# Designing a nanobody against a DUF3297 family protein

The surface this nanobody covers is a patch of strands, loops and a little helix on a DUF3297 family protein from a Betaproteobacteria bacterium. It mixes hydrophobic side chains with acidic and basic ones.

Target sequence: MTEPTEKPALPDHLSADPRSPHHHPAIFEHDIGIRLNDKERNDVEEYCISEGWVKVPVGNSRDRKGNPLTIKLKGKVEAYYR

Starting nanobody (VHH): QVQLVESGGGLVQAGGSLRLSCAVSGRTSFLPNYGWFRQAPGKEREFVATINGVRGTTLYADSVKGRFTISRDTAKNMVFLQMNSLKIEDTALYYCAVARPVDDELLPRPEVMKYWGQGTQVTVSS

Numbering is sequential along each chain, with no antibody scheme applied. All structures and binding changes here come from computer prediction, and none is measured. Each trial edits the best design so far, which I call the baseline.

## Trial 1: R27N, R55K, D103P

The variant with R27N, R55K and D103P gets a strongly beneficial predicted verdict. In CDR1, R27 forms a salt bridge with target E40 but lies near the positive target R82. N27 hydrogen-bonds to target E40 and N42 and packs against R82 without that repulsion.

In CDR2, K55 still rests against target R19. In CDR3, P103 gives up a salt bridge to R19 and only grazes target P18. This trial alone cannot apportion the credit, and all three edits enter the baseline.

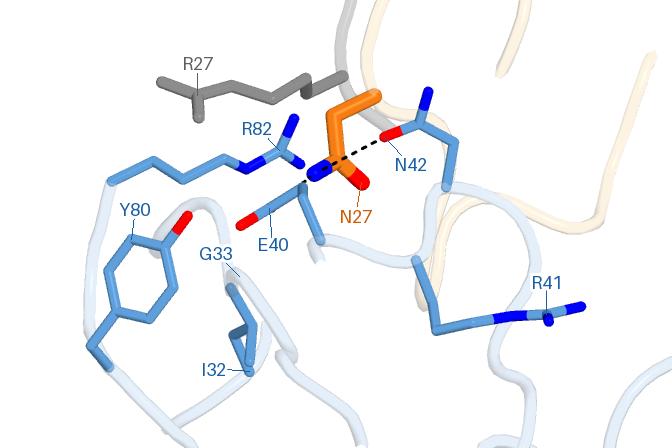
R27N near target E40, N42 and R82, with the old side chain gray, the new one orange and target residues blue. Only one of the repeated predictions is pictured each time, with dashes for its possible hydrogen bonds; a bond that most other predictions lack is treated as absent in the text.

## Trial 2: N27R

Relative to the baseline, N27R is predicted to strongly disfavor complex formation. N27 hydrogen-bonds to target E40 and N42, whereas the arginine version yields no reliable pose. Because this reversal is made alone, it supports asparagine as a contributor to the earlier gain. Arginine's length, or its charge beside target R82, may be the problem.

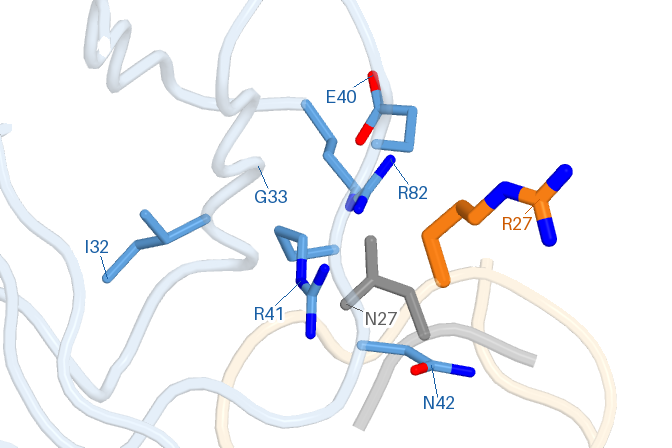
N27R with target E40, N42 and R82.

## Trial 3: G56T, R100E

The sequence containing G56T and R100E is expected to bind much more loosely. In the baseline, the backbone of G56 in CDR2 hydrogen-bonds to target R62, and R100 in CDR3 lies against target E29. The variant cannot be placed with confidence. Threonine may restrict a turn that needs glycine, or glutamate may repel E29, but the effects are not separated.

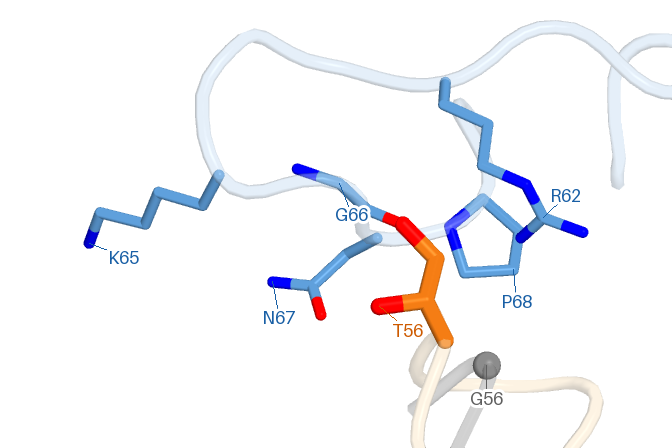
G56T with target R62, N67 and P68.

## Trial 4: N27K

For N27K, the computed verdict is strongly detrimental. No dependable pose emerges. Lysine can donate hydrogen bonds, but it lacks the compact, neutral amide that N27 presents to target E40 and N42. It now looks likely that a long, positive side chain suits this site poorly, despite the acidic E40 nearby.

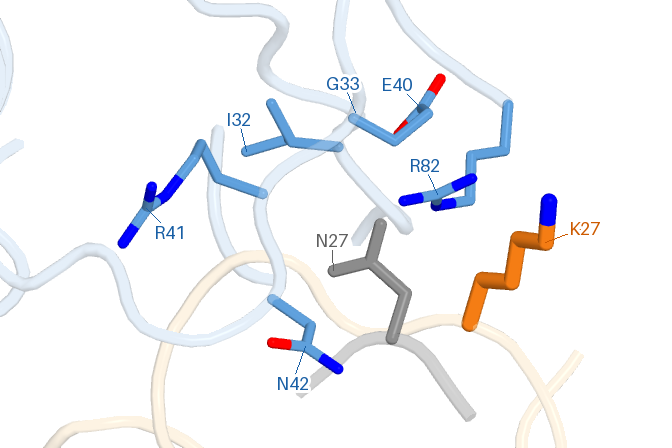
N27K with target E40, N42 and R82.

## Trial 5: T28L

Compared with the baseline, T28L seems to greatly weaken the modelled complex. T28 in CDR1 hydrogen-bonds to the backbone of target N42 through both its own backbone and its hydroxyl. Leucine removes the hydroxyl and adds bulk, either of which could explain why its pose is unresolved.

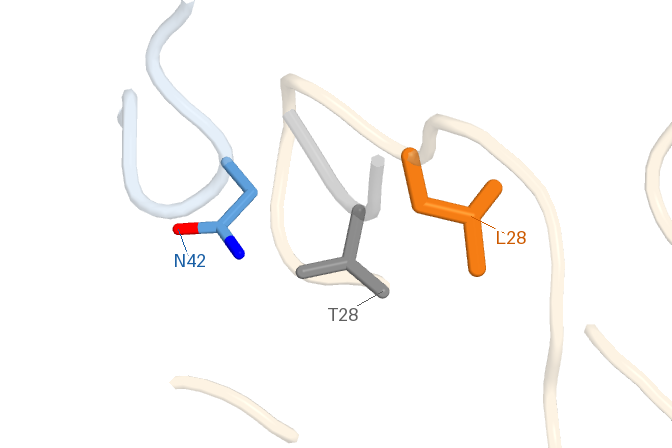
T28L beside target N42.

## Trial 6: N27R, K55R, P103S

With N27R, K55R and P103S, the nanobody is predicted to bind more loosely. R27 packs against target E40 and R82, losing the asparagine's hydrogen bonds and bringing like charges together. R55 does much the same to the charge around target R19, while S103, like proline, only brushes target P18.

Binder S29 also shifts, trading hydrogen bonds to target R41 and N42 for contacts with I32 and I34. N27R is the likely culprit, given its result alone, and the baseline stays.

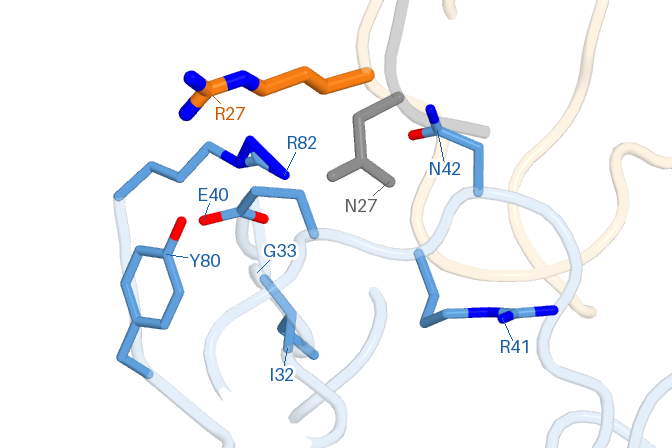
N27R among target I32, E40, N42 and R82.

## Trial 7: S29L

The predicted verdict on S29L is heavily detrimental. S29 in CDR1 hydrogen-bonds to the target backbone from R41 through V44. Leucine packs against target G33, I34, N42 and V44 but keeps none of those bonds, and neighboring binder T28 loses its bonds to N42.

Binder V54 and K55 pick up contacts with target P68, which do not make up the difference. I infer that this site needs a small hydrogen-bonding group more than extra hydrophobic surface.

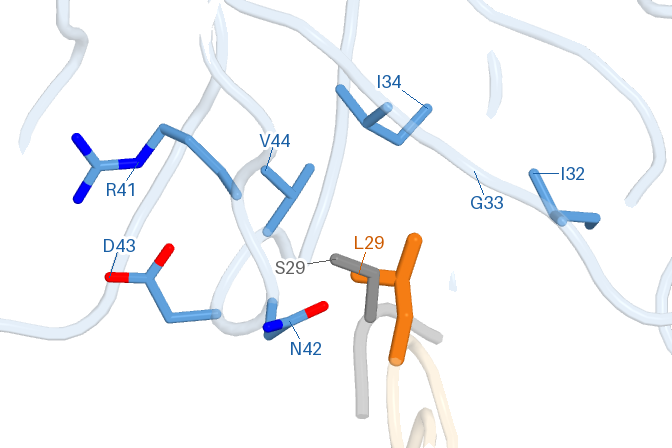
S29L with target G33, I34 and R41 through V44.

## Trial 8: P101F

Against the baseline, P101F is predicted to make complex formation far less favorable. P101 in CDR3 nestles against target A16, H23 and F28, while the phenylalanine variant has no trustworthy pose. Aromatic neighbors might seem to invite another ring, but proline's compact shape and backbone rigidity may matter more.

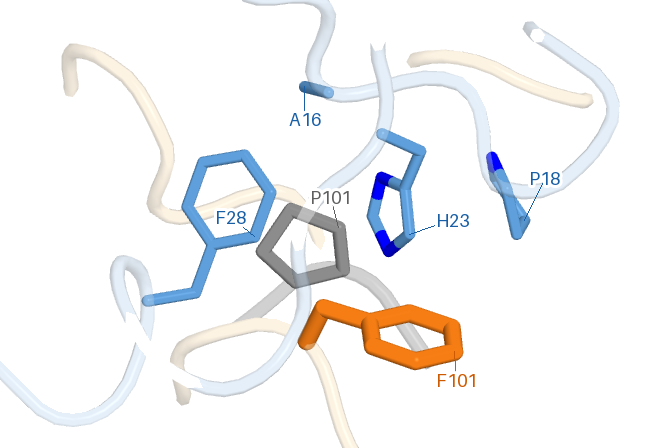
P101F with target A16, H23 and F28.

## Trial 9: S29V, V54L, R100Y

The sequence carrying S29V, V54L and R100Y has much weaker predicted binding. Valine removes the hydroxyl that S29 offers the target backbone. Leucine enlarges the CDR2 residue touching target A16 and D17, and tyrosine removes a positive charge beside target E29. With no credible pose, the blame cannot be assigned, though losing serine fits the S29L result.

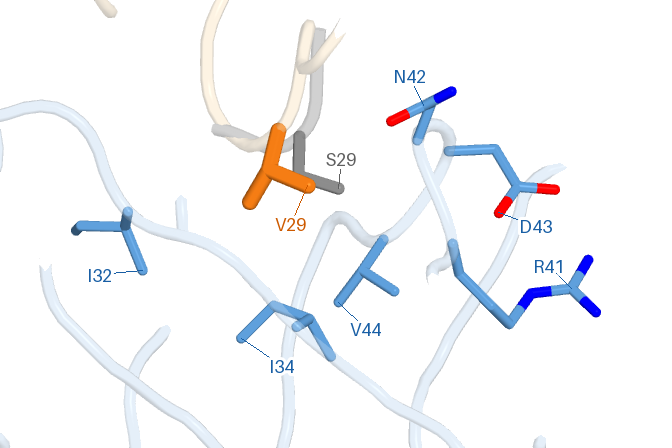
S29V with target I32, I34 and R41 through V44.

## Trial 10: N27Y, F30M

The N27Y and F30M variant is computed to be strongly detrimental. F30 in CDR1 fills a largely hydrophobic pocket that includes target L14, A16, F28, I32, I34, V44 and Y47. Flexible methionine may fill it less well than a flat ring, while tyrosine replaces the small amide bonded to target E40 and N42. The pose is too uncertain to show which matters more.

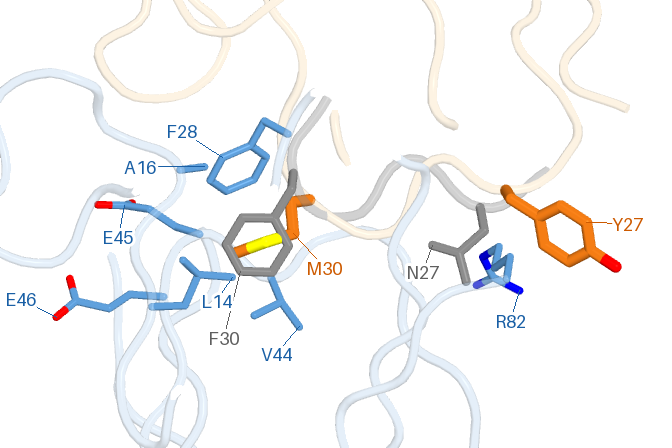
F30M and N27Y with target L14, A16, F28, V44 and R82.

## Trial 11: K55R

Relative to the baseline, K55R seems to favor the predicted complex. Both lysine and arginine pack against target R19, and arginine adds a close approach of like charges, so the contacts do not explain the gain. Arginines can stack their flat ends together, but that is only a possibility here. K55R is carried forward.

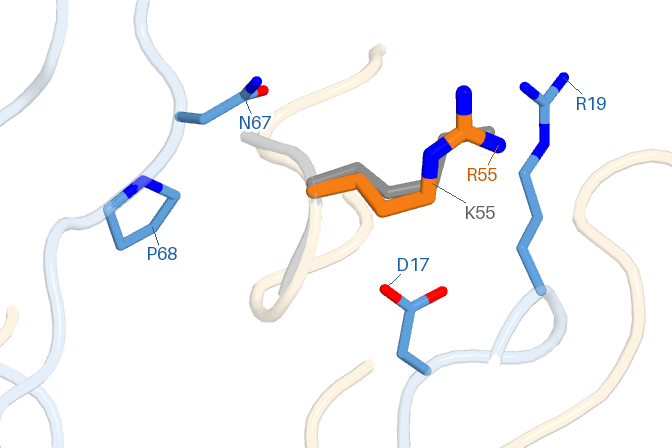
K55R with target D17, R19 and P68.

## Trial 12: L31Y, R100K, Y115L

With L31Y, R100K and Y115L, binding is expected to be far looser. In this baseline, L31 in CDR1 has no consistent target contact. R100 hydrogen-bonds to the backbone of target F28 and E29 and forms a salt bridge with D31, which also hydrogen-bonds to Y115 in CDR3.

Lysine keeps the charge but lacks arginine's spread of donors, and leucine cannot replace the tyrosine hydroxyl. Those losses are plausible causes, although no convincing pose is available to check them.

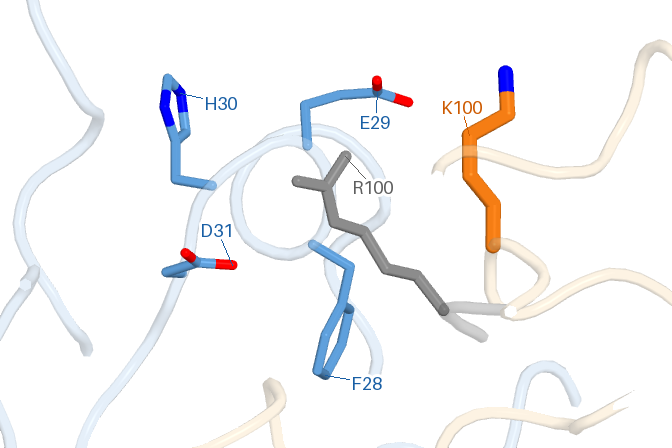
R100K with target F28, E29, H30 and D31.

## Trial 13: S29I, F30T, R55E

For S29I, F30T and R55E together, the modelled verdict is severely detrimental. Isoleucine removes the hydroxyl that bonds to the target backbone, and threonine is probably too small for the pocket around target L14, F28 and V44. Glutamate could in principle pair with target R19. However, the variant finds no reliable placement, so this says little about R55E alone.

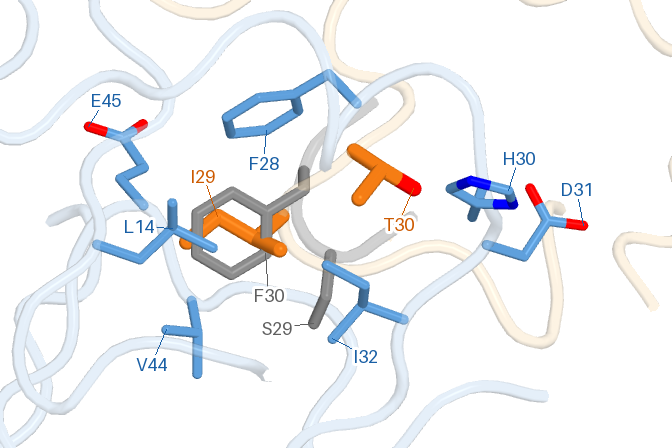
F30T and S29I with target L14, F28, I32 and V44.

## Trial 14: T28S, P103D

Compared with the baseline, T28S with P103D is predicted to favor complex formation. The pose shifts, and S28 hydrogen-bonds to the backbone of target I32, whereas T28 bonds to N42. D103 restores the salt bridge to target R19, where proline has no lasting contact.

Binder S29 gains contacts along target I32, G33 and I34, while N27 loses its hydrogen bond to E40 and its packing against N42 and R82. The smaller serine, the salt bridge or both could account for the gain. Both edits join the baseline.

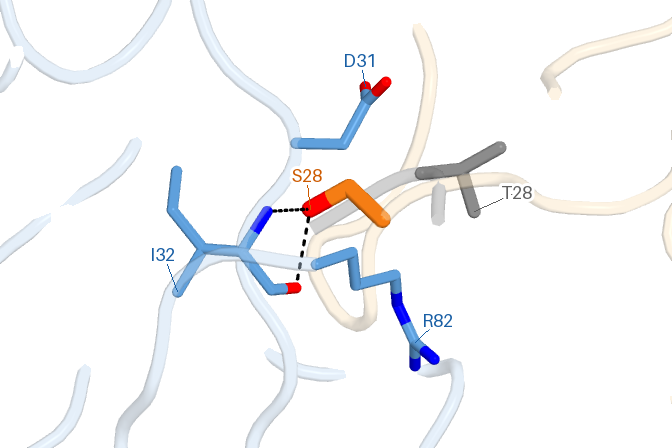
T28S with target D31, I32 and R82, the old binder laid onto the new pose.

## Trial 15: S29T, P101D

The sequence containing S29T and P101D is predicted to bind much less tightly. S29 now bridges the target backbone at I32 and I34 and at R41, D43 and V44. Threonine keeps a hydroxyl, but its extra methyl may crowd that space. Aspartate puts a charge where P101 packs against target H23 and F28. The pose is undetermined, and either edit could be responsible.

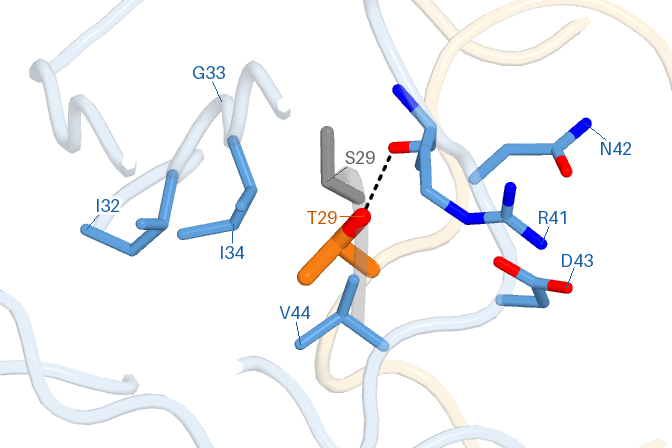
S29T with target I32 through I34 and R41 through V44.

## Trial 16: N27Y, S28R, S29D

The computed verdict on N27Y, S28R and S29D is strongly detrimental. Y27 loses the backbone hydrogen bond to target R82 and only skims N42. R28 takes up R82 in place of serine's bond to target I32. D29 still hydrogen-bonds to I32, but it loses the rest of serine's network and sits near the negative target D31.

Framework residue T74 also loses hold of target N42 and D43. The loop appears to be seated less well, and these edits are dropped.

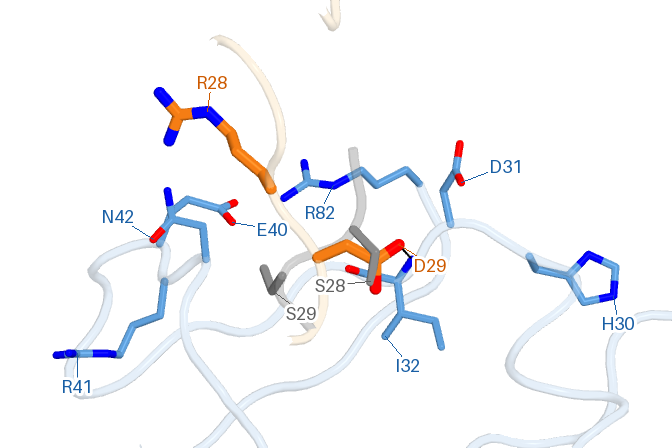
S29D and S28R with target D31, I32, N42 and R82.

## The final design

The best design comes from trial 14, and its predicted binding is far better than the start's, with a confidently modelled interface. Positions 55 and 103 return to their original residues, so the net edits are just R27N and T28S.

Final sequence: QVQLVESGGGLVQAGGSLRLSCAVSGNSSFLPNYGWFRQAPGKEREFVATINGVRGTTLYADSVKGRFTISRDTAKNMVFLQMNSLKIEDTALYYCAVARPVDDELLPRPEVMKYWGQGTQVTVSS

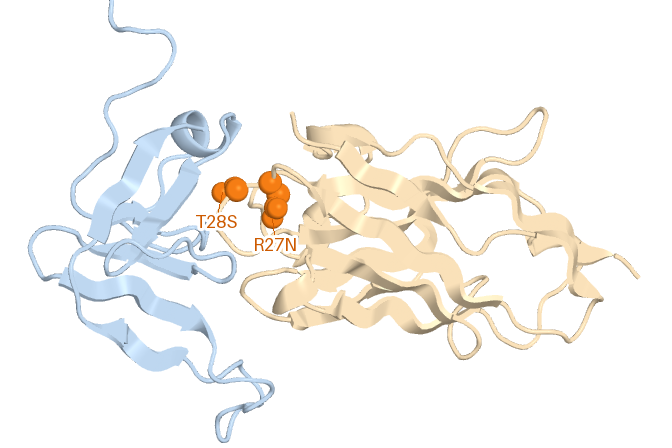
The final complex, with the target pale blue, the binder pale orange and the side chains that differ from the start as orange spheres.

## What this target wants from a binder

The predictions favor an interface centered on CDR1, with S29 hydrogen-bonding to the target backbone and F30 filling the hydrophobic pocket. Leucine alone at 29 does poorly, while the case for F30 rests on its contacts and on combined edits. L31 adds packing against target V44 and P57. Position 27 prefers asparagine to arginine or lysine, even though its final contact is through the backbone. Position 28 appears to want a small side chain with a hydroxyl.

In CDR2, V54 packs near target A16, and arginine beats lysine at 55. In CDR3, the predictions favor compact P101 against target H23 and F28, with charged and polar residues around it. R100 pairs with target E29, D103 with R19, and K114 and Y115 with D31, although none of these pairings is tested alone.

The main things to avoid are long positive side chains at 27, bulky hydrophobic ones at 28 and 29, and a large ring at 101.